# Nanobody substitutions against a Sphingomonas transcriptional regulator

An asparagine on one of the target's helices offered a hydrogen-bonding side chain at a site otherwise rich in alanine and other nonpolar residues. The target was an FMN-binding negative transcriptional regulator from Sphingomonas, possibly a single domain of it, and the binder was a nanobody (VHH). All structures and effects reported here came from computational prediction, not from experiment.

Target sequence: MHPNPAFRWIDDPALRAFISNASFAIIAIVVEGRVMTAQAPLVFDAEGNPAFHLARANPVVPHLDGGPVLATILGEHGYISPDWYGTADQVPTWNYRLVEIEGVARRLDEAGLIDQLDRLSATQEALLAPKTAWTREKMAPARFGAMTRAITGFAIEAATIRGTAKLGQNKSAAEAAGAIAGLRALGRHALAAEMETAR

Starting nanobody: QVQLQESGGGLVQPGGSLRLSCTASESGDIIASMGWYRQISGKERELVARINLIYSSIDYSDSVKGRFTITRDNTKNTVYLQMNSLKRGDTAVYYCNAIIFRNYQNENIWGQGTQVTVSS

Computed backbone of the complex, before any changes:
Amino acid sequence: MHPNPAFRWIDDPALRAFISNASFAIIAIVVEGRVMTAQAPLVFDAEGNPAFHLARANPVVPHLDGGPVLATILGEHGYISPDWYGTADQVPTWNYRLVEIEGVARRLDEAGLIDQLDRLSATQEALLAPKTAWTREKMAPARFGAMTRAITGFAIEAATIRGTAKLGQNKSAAEAAGAIAGLRALGRHALAAEMETAR
Amino acid sequence: QVQLQESGGGLVQPGGSLRLSCTASESGDIIASMGWYRQISGKERELVARINLIYSSIDYSDSVKGRFTITRDNTKNTVYLQMNSLKRGDTAVYYCNAIIFRNYQNENIWGQGTQVTVSS
């Protein structure tokens, strides 16, 4: 996490909404001194634990259950030229949003895996309104069964959720406006909007 | 539960302008997205404009790009749709939509709709 308190993102409901909607995580574990990673979308289960699934053949799968895990979700990010601030003695930097999730992985049983799949699709399909949401009822039962046998699910229990929102909050209004204008001139509207919202 | 209060519809001549407003009630729920959809008579409901508050992105349908602008007032949980250069084909019921994050899930909330009529 970034050490500057000005960039600490501590609004827990907002962090959880970000996880559920941005969702795609890099999941890291340590096995015999070596860092291993997997990539998967996260969604919360009914108890509020982040949950994911991986292909059963993924090399991290045999090592996850009962072990510590770190999941990271990177949001908008980009380079900020010091020239955009309009003041002297500025330095180049990157602005970004990021969430870290640290806890202990627990392997899900079949019901837990099915719940994770249903929650993930429901969460993502809600973003596609007004389209009628896809549900697994559109899958043949045999195909669904084959899919669930090829994957394994995990929950991250006892999770600590931490966020960083480094969006120029430490700059004056004029300095931030200059950087926002620089980003918009390059077509980086999403990061510019995040800087505006953070003020 | 979040409720949406819409206003600003009405009758306007072609080439005219209207501004729609939608306010989400306070509930403690996080709003992930707010936007406007419309239903032209005899057609399915379609996207007009949307602000994703998680990714900080804005989407417009091709049919309104350059004519309509969506903006947000964070302090009031309100989005506005400025509709300029209105055409007869813009006649529809316009619905405010919000996606809220509640009980660890996304939920779609819809307004009651407001009629916009473009007629000479």
């Amino acid at each position: 996490m970034h050490p500057n308190p000005a960039f600490r993102w501590i609004d827990d409901p907002a962090l959880r909404a970000f996880i559920s909607n941005a969702s795609f995580a890099i999941i890291a574990i340590v096995v015999e001194g070596r860092v291993m990673t997997a990539q998967a979308p996260l969604v919360f289960d009914a108890e509020g634990n982040p949950a994911f699934h991986l292909a059963r053949a993924n090399p991290v799968v045999p090592h996850l259950d009962g072990g510590p895990v770190l999941a990271t979700i990177l949001g908008e990010h980009g380079y900020i030229s010091p020239d955009w601030y309009g003041t002297a003695d500025q330095v180049p930097t990157w602005n970004y949003r990021l969430v870290e999730i640290e806890g202990v992985a627990r392997r899900l049983d079949e019901a837990g895996l099915i719940d994770q799949l249903d929650r993930l699709s429901a969460t993502q399909e809600a973003l596609l309104a007004p389209k009628t949401a896809w549900t697994r009822e559109k899958m043949a039962p045999a195909r669904f069964g084959a899919m669930t046998r090829a994957i394994t699910g995990f929950a991250i229990e006892a999770a600590t959720i931490r966020g960083t929102a480094k969006l120029g909050q430490n700059k004056s209004a004029a300095e931030a406006a200059g950087a926002i204008a620089g980003l918009r001139a390059l077509g980086r509207h999403a990061l510019a909007a995040e800087m505006e919202t953070a003020r | 539960q979040v409720q949406l209060q819409e206003s600003g519809g009405g009758l306007v001549q072609p080439g005219g302008s209207l501004r729609l407003s939608c306010t989400a009630s306070e509930s403690g729920d996080i709003i992930a997205s707010m936007g406007w959809y419309r239903q032209i008579s005899g057609k399915e409901r379609e996207l007009v404009a949307r602000i994703n508050l998680i990714y900080s992105s804005i989407d417009y349908s091709d049919s309104v790009k350059g004519r309509f602008t969506i903006t947000r007032d964070n302090t009031k949980n309100t989005v506005y749709l400025q509709m300029n250069s209105l055409k007869r084909g813009d006649t529809a019921v316009y619905y405010c939509n919000a996606i809220i994050f509640r009980n660890y899930q996304n939920e779609n909330i819809w307004g009651q709709g407001t009629q916009v009529t473009v007629s000479s």

Numbering was sequential along each chain and followed no antibody scheme. Every substitution was in the nanobody, and each mutant was compared with the template, the best design up to that point.

## 1. I99E

The binder's Ile99, in CDR3, lay against target Leu127. On this prediction, I99E would make binding much weaker. The mutant could not be placed on the target with confidence, so its contacts were unknown. A charged carboxylate was probably a poor partner for leucine, which could not compensate it for lost water. The starting design remained the template.

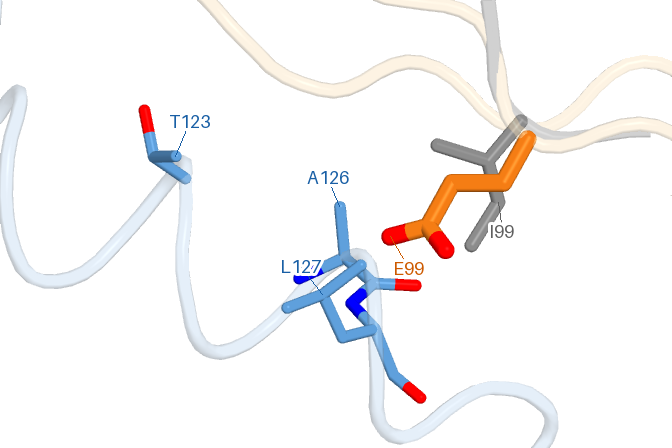
I99E laid onto the template's pose near Thr123, Ala126 and Leu127, with the old side chain gray, the new one orange and target residues blue. In every panel, a dashed line is a polar contact in that particular model; a bond that most other predictions lack is treated as absent in the text.

## 2. Y55V

Tyr55, in CDR2, touched target Asn21 and Ala22 and hydrogen-bonded to the backbone of both. With Y55V, predicted binding went up. Valine kept only the contact with Ala22, so the contacts did not explain the gain, although a compact side chain may have let the loop settle more easily. This mutant became the template.

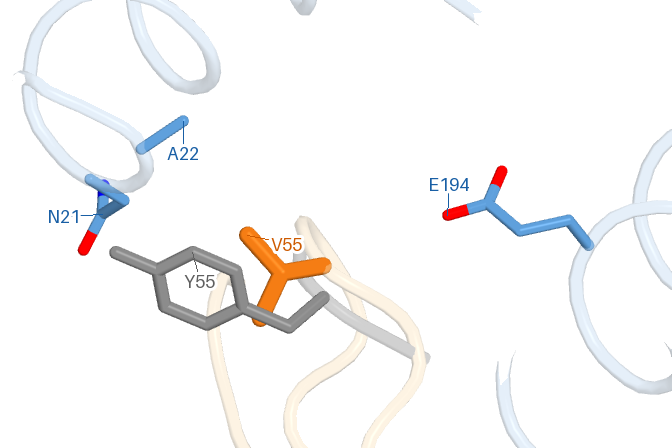
Y55V beside target Asn21, Ala22 and Glu194.

## 3. I54V

Ile54, also in CDR2, rested on Ala17, Phe18 and Asn21 of a target helix. The change to valine left the modelled hold neither tighter nor looser. Val54 reached the same residues and formed a backbone hydrogen bond to target Arg97, while the binder's Val55 gained contact with Asn21. Isoleucine's extra carbon appeared dispensable, but the template was kept.

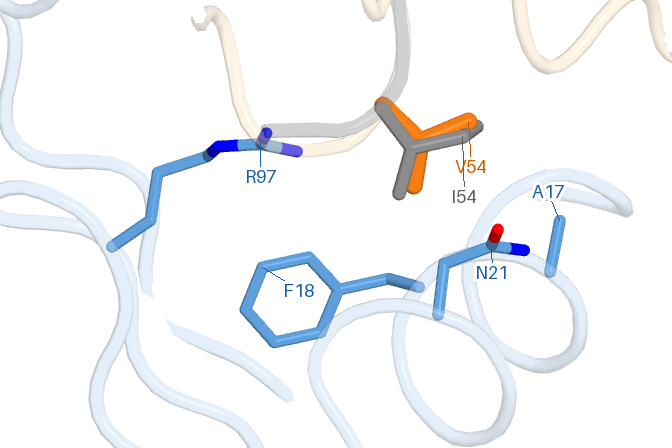
I54V with target Ala17, Phe18, Asn21 and Arg97.

## 4. N106Y

Asn106, in CDR3, hydrogen-bonded to target Asn21 and to the backbone of Thr123. The prediction was that N106Y would strengthen binding. Tyrosine lay against target Ser20, Asn21, Thr123 and Leu127 and hydrogen-bonded to the backbone of Ala17 and Asn21. Its ring probably filled the space between two helices while its hydroxyl reached the main chain of one. The binder's Ser56 traded a hydrogen bond to target Glu194 for contact with Ala193. N106Y was carried forward.

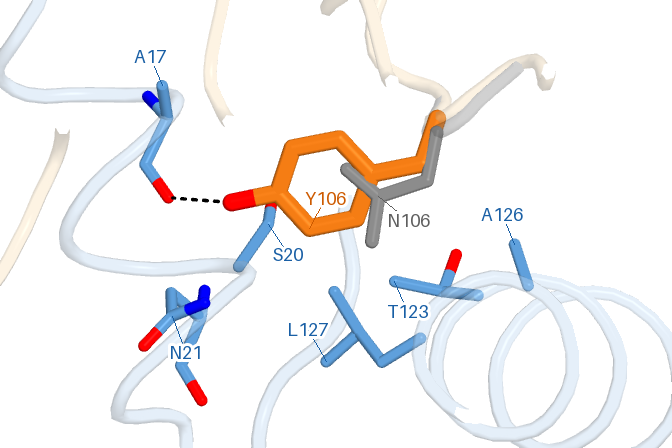
N106Y among target Ala17, Ser20, Asn21, Thr123, Ala126 and Leu127.

## 5. S33N/Q105I

Ser33, in CDR1, had no consistent contact with the target, and Gln105, in CDR3, only grazed target Arg119. With S33N/Q105I, computed binding went up. Asn33 brushed target Leu127, and Ile105 settled against Arg119, plausibly along the nonpolar stem of the arginine. Elsewhere, the binder's Asn52 gained a hydrogen bond to target Asn21, the backbone of its Asn103 bonded to Arg119, and its Tyr104 reached Ala46. Neither substitution could be credited alone, and both entered the template.

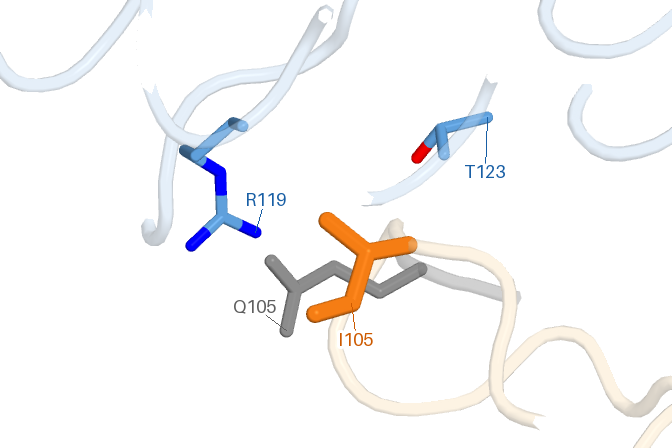
Q105I beside target Arg119 and Thr123.

## 6. I105Q/Y106N

This mutant restored the starting residues at Ile105, which touched target Arg119, and Tyr106, which spanned the helices bearing Asn21 and Thr123. The effect was a looser predicted hold. Gln105 still touched Arg119, but Asn106 made only hydrogen bonds, to target Ser20 and the Thr123 backbone. The bonds from the binder's Asn52 and Asn103 disappeared. The result agreed with the earlier gain from tyrosine, though it did not separate the two reversions. The template stood.

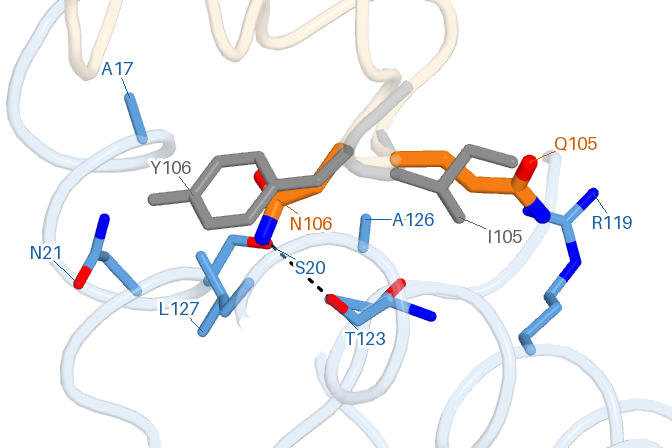
I105Q/Y106N with target Ala17, Ser20, Asn21, Arg119, Thr123 and Leu127.

## 7. S56N/Y106T

Ser56, in CDR2, touched target Ala193 and Glu194 and hydrogen-bonded to Thr197, while Tyr106 bridged the two helices. In the model, S56N/Y106T made binding much weaker. Asn56 engaged only Thr197. Thr106 bonded to target Asn21 and touched Thr123 but did not reach Leu127. Loss of the ring was a likely contributor, although the share due to S56N was unknown. Neither substitution was kept.

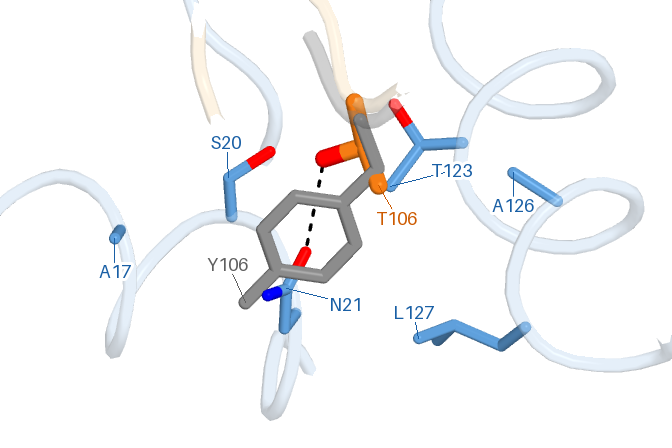
Y106T among target Ala17, Ser20, Asn21, Thr123 and Leu127.

## 8. F101R

Phe101, in CDR3, sat against target Arg16, Ala17 and Ser20 on a helix and Phe44 on a strand. With F101R, predicted binding fell sharply, and no reliable arrangement of the complex emerged. Arginine would have replaced a flat nonpolar ring with a flexible cation close to Arg16, so both poorer packing and charge repulsion were plausible. Phe101 was retained.

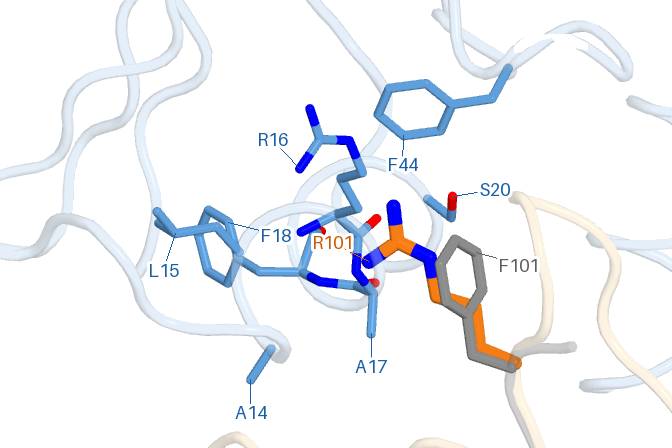
F101R laid onto the template's pose near target Arg16, Ala17, Ser20 and Phe44.

## 9. Y104P

Tyr104, in CDR3, covered target Arg16, Phe44, Ala46 and Gly48. The change to proline left the modelled hold far looser. Pro104 touched only Phe44, and the binder lost the hydrogen bonds from Asn103 to target Arg119 and from Ser56 to Thr197. Proline removed a broad aromatic surface and probably also distorted the loop backbone. The template was unchanged.

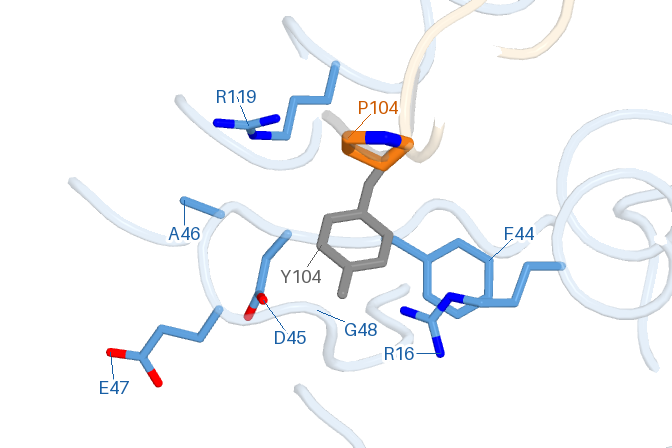
Y104P beside target Arg16, Phe44, Ala46, Gly48 and Arg119.

## 10. N52S

Asn52, in CDR2, hydrogen-bonded to target Asn21. On this prediction, N52S would make little difference to binding. Serine had no lasting target contact, and the binder's Tyr106 lost its contact with Ser20 and its bond to the Asn21 backbone, while Ile30 gained target Ala14. The bond between the asparagines apparently added little, perhaps because water could serve as well. The template kept Asn52.

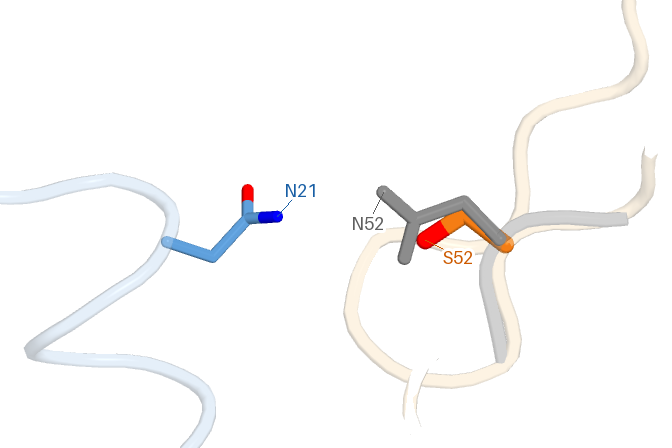
N52S beside target Asn21.

## 11. N33Y/N108L

Asn33 lightly touched target Leu127, and Asn108, in CDR3, hydrogen-bonded to the backbone of Ala126. With N33Y/N108L, computed binding stayed about level. Tyr33 bonded to target Asn21 and lay against it and Leu127, while Leu108 exchanged the hydrogen bond for nonpolar contact with Ala126 and Ala129. The binder's Asn52 lost its bond to Asn21, and Ser56 moved off target Ala193 and Glu194. Gains and losses may have cancelled, and the pair was not adopted.

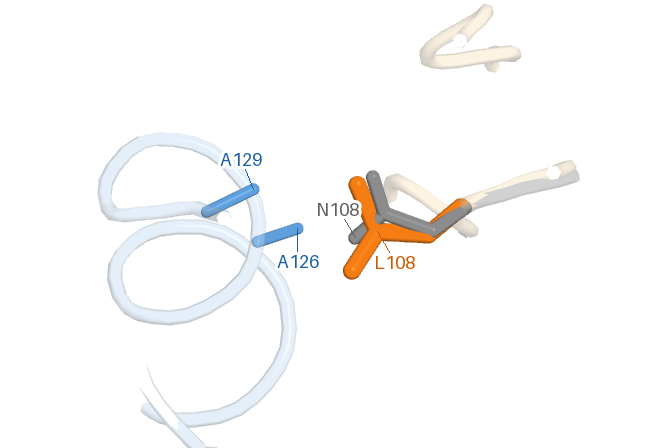
N108L beside target Ala126 and Ala129.

## 12. Y106S

Tyr106 touched target Ala17, Ser20, Asn21, Thr123 and Leu127 and formed hydrogen bonds to both helices. The change to serine alone loosened the predicted hold. Ser106 bonded to Asn21 and touched Thr123 but left the rest uncovered. A hydroxyl without the ring seemed unable to fill the gap or reach the far backbone. Tyr106 stayed.

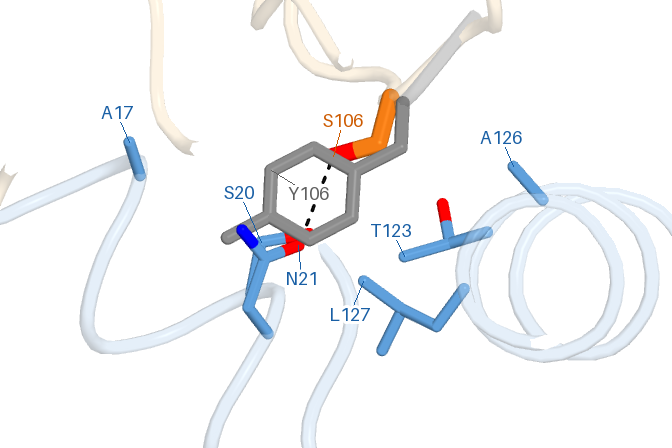
Y106S among target Ala17, Ser20, Asn21, Thr123 and Leu127.

## 13. F101L/Y106K

Phe101 lay by target Arg16 and Phe44, and Tyr106 between Asn21 and Leu127. The prediction for F101L/Y106K was much weaker binding, with no dependable placement on the target. Leucine kept the nonpolar character but not the flat ring, and lysine brought charge to uncharged neighbours. Either could have been responsible, and neither was carried forward.

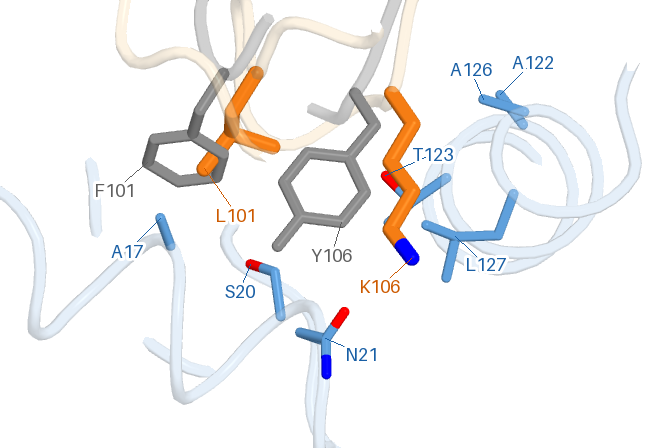
F101L/Y106K laid onto the template's pose near target Ala17, Ser20, Asn21, Thr123 and Leu127.

## 14. I54F/N108V

Ile54 rested on target Ala17 and Phe18, and Asn108 bonded to the Ala126 backbone. With I54F/N108V, modelled binding dropped steeply. Phe54 touched Ala17, Phe18 and Asn21, and Val108 touched Ala126 and Ala129, as leucine had. The binder's Asn52, Val55 and Ser56 lost contacts with target Asn21, Phe18 and Glu194, respectively. The bulky ring may have displaced CDR2, but an effect of Val108 could not be excluded. The template was kept.

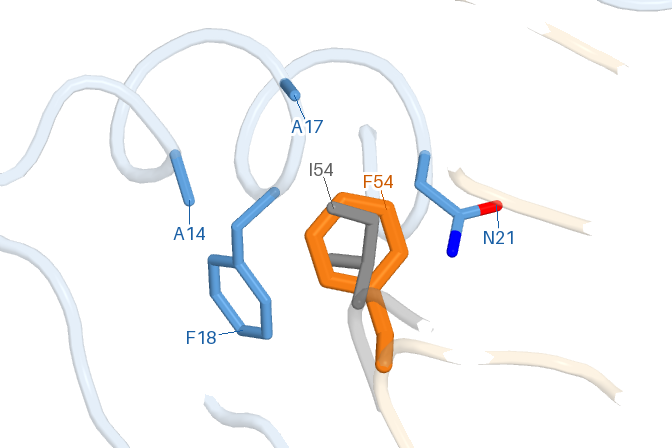
I54F beside target Ala14, Ala17, Phe18 and Asn21.

## 15. Y106H

Tyr106 reached from target Thr123 and Leu127 across to the backbone of Ala17 and Asn21. The change to histidine made the computed hold far looser. His106 bonded to Ser20 and touched Ser20, Asn21 and Thr123, but missed Ala17 and Leu127. The binder's Tyr104 also lost target Arg16. A shorter, more polar ring apparently could not reproduce tyrosine's fit, though the contacts did not explain why it fared worse than serine. Tyr106 was retained.

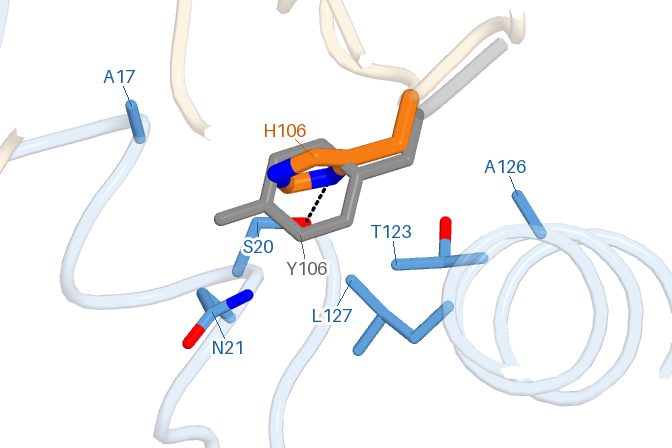
Y106H among target Ala17, Ser20, Asn21, Thr123 and Leu127.

## 16. I105V

Ile105 lay against target Arg119. On this prediction, I105V would leave binding essentially the same. Valine preserved the contact, suggesting that either branched nonpolar side chain suited the position. The template kept isoleucine.

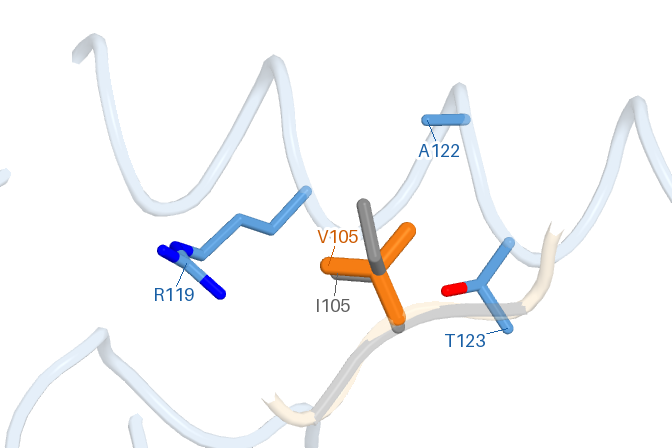
I105V beside target Arg119, Ala122 and Thr123.

## 17. I105E/E107D

Ile105 touched target Arg119, whereas Glu107, also in CDR3, had no regular target partner. With I105E/E107D, predicted binding went far down. Glu105 formed a salt bridge with Arg119, and Asp107 remained unengaged. The binder's Asn103 lost its backbone bond to Arg119, and its Tyr104 lost target Ala46. The salt bridge may have drawn the arginine away from the backbone, or Asp107 may have altered the loop. Neither substitution was adopted.

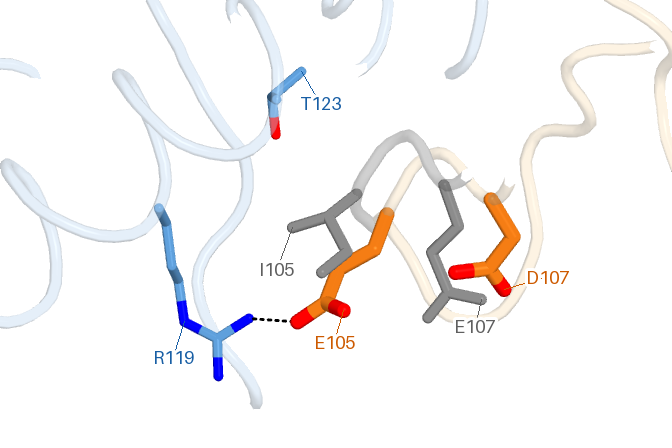
I105E/E107D with target Arg119 and Thr123.

## 18. F101Y/Y106R

Phe101 contacted target Arg16, Ala17, Ser20 and Phe44, and Tyr106 occupied the gap between the helices. The effect of F101Y/Y106R was a much looser predicted hold, and the binder's position became too uncertain to assign contacts. The added hydroxyl at 101 may have lacked room, or the charge at 106 may have lacked a partner. The template was unchanged.

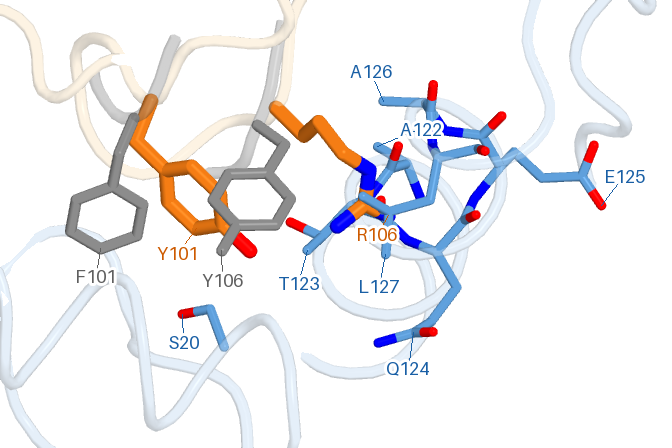
F101Y/Y106R laid onto the template's pose near target Ser20, Thr123, Ala126 and Leu127.

## The final design and what the site favored

The best design was mutant 5, which carried S33N/Y55V/Q105I/N106Y relative to the start. It was predicted to bind far better than the starting nanobody, and its interface was modelled with confidence.

Final nanobody: QVQLQESGGGLVQPGGSLRLSCTASESGDIIANMGWYRQISGKERELVARINLIVSSIDYSDSVKGRFTITRDNTKNTVYLQMNSLKRGDTAVYYCNAIIFRNYIYENIWGQGTQVTVSS

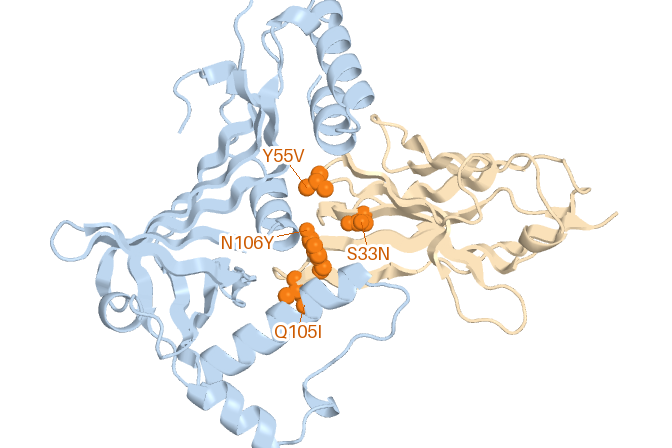
The final complex, with the target pale blue, the binder pale orange and the side chains that differ from the start as orange spheres.

The predictions favored an interface carried by aromatic and nonpolar residues of CDR3. Tyrosine at binder position 106 was preferred for joining the target's Ala17–Asn21 helix to Thr123 and Leu127, and asparagine, serine and histidine all fell short. Phe101 and Tyr104 covered the patch around target Arg16 and Phe44, and Ile99 met Leu127. Position 105 accepted isoleucine or valine against Arg119.

In CDR2, the predictions favored compact branched side chains near target Ala17 and Phe18: isoleucine or valine at 54, and valine over tyrosine at 55. The hydrogen bond from the binder's Asn52 appeared optional. Framework residues Tyr37, Arg45 and Trp110 contacted target Pro130, but their importance was not tested.

The predictions argued against glutamate at 99, arginine at 101 and proline at 104. Less certainly, because they appeared only in double mutants, they disfavored a positive charge at 106, glutamate at 105 and a large ring at 54. Overall they favored close-fitting, uncharged side chains, and a new hydrogen bond or salt bridge did not by itself signal an improvement.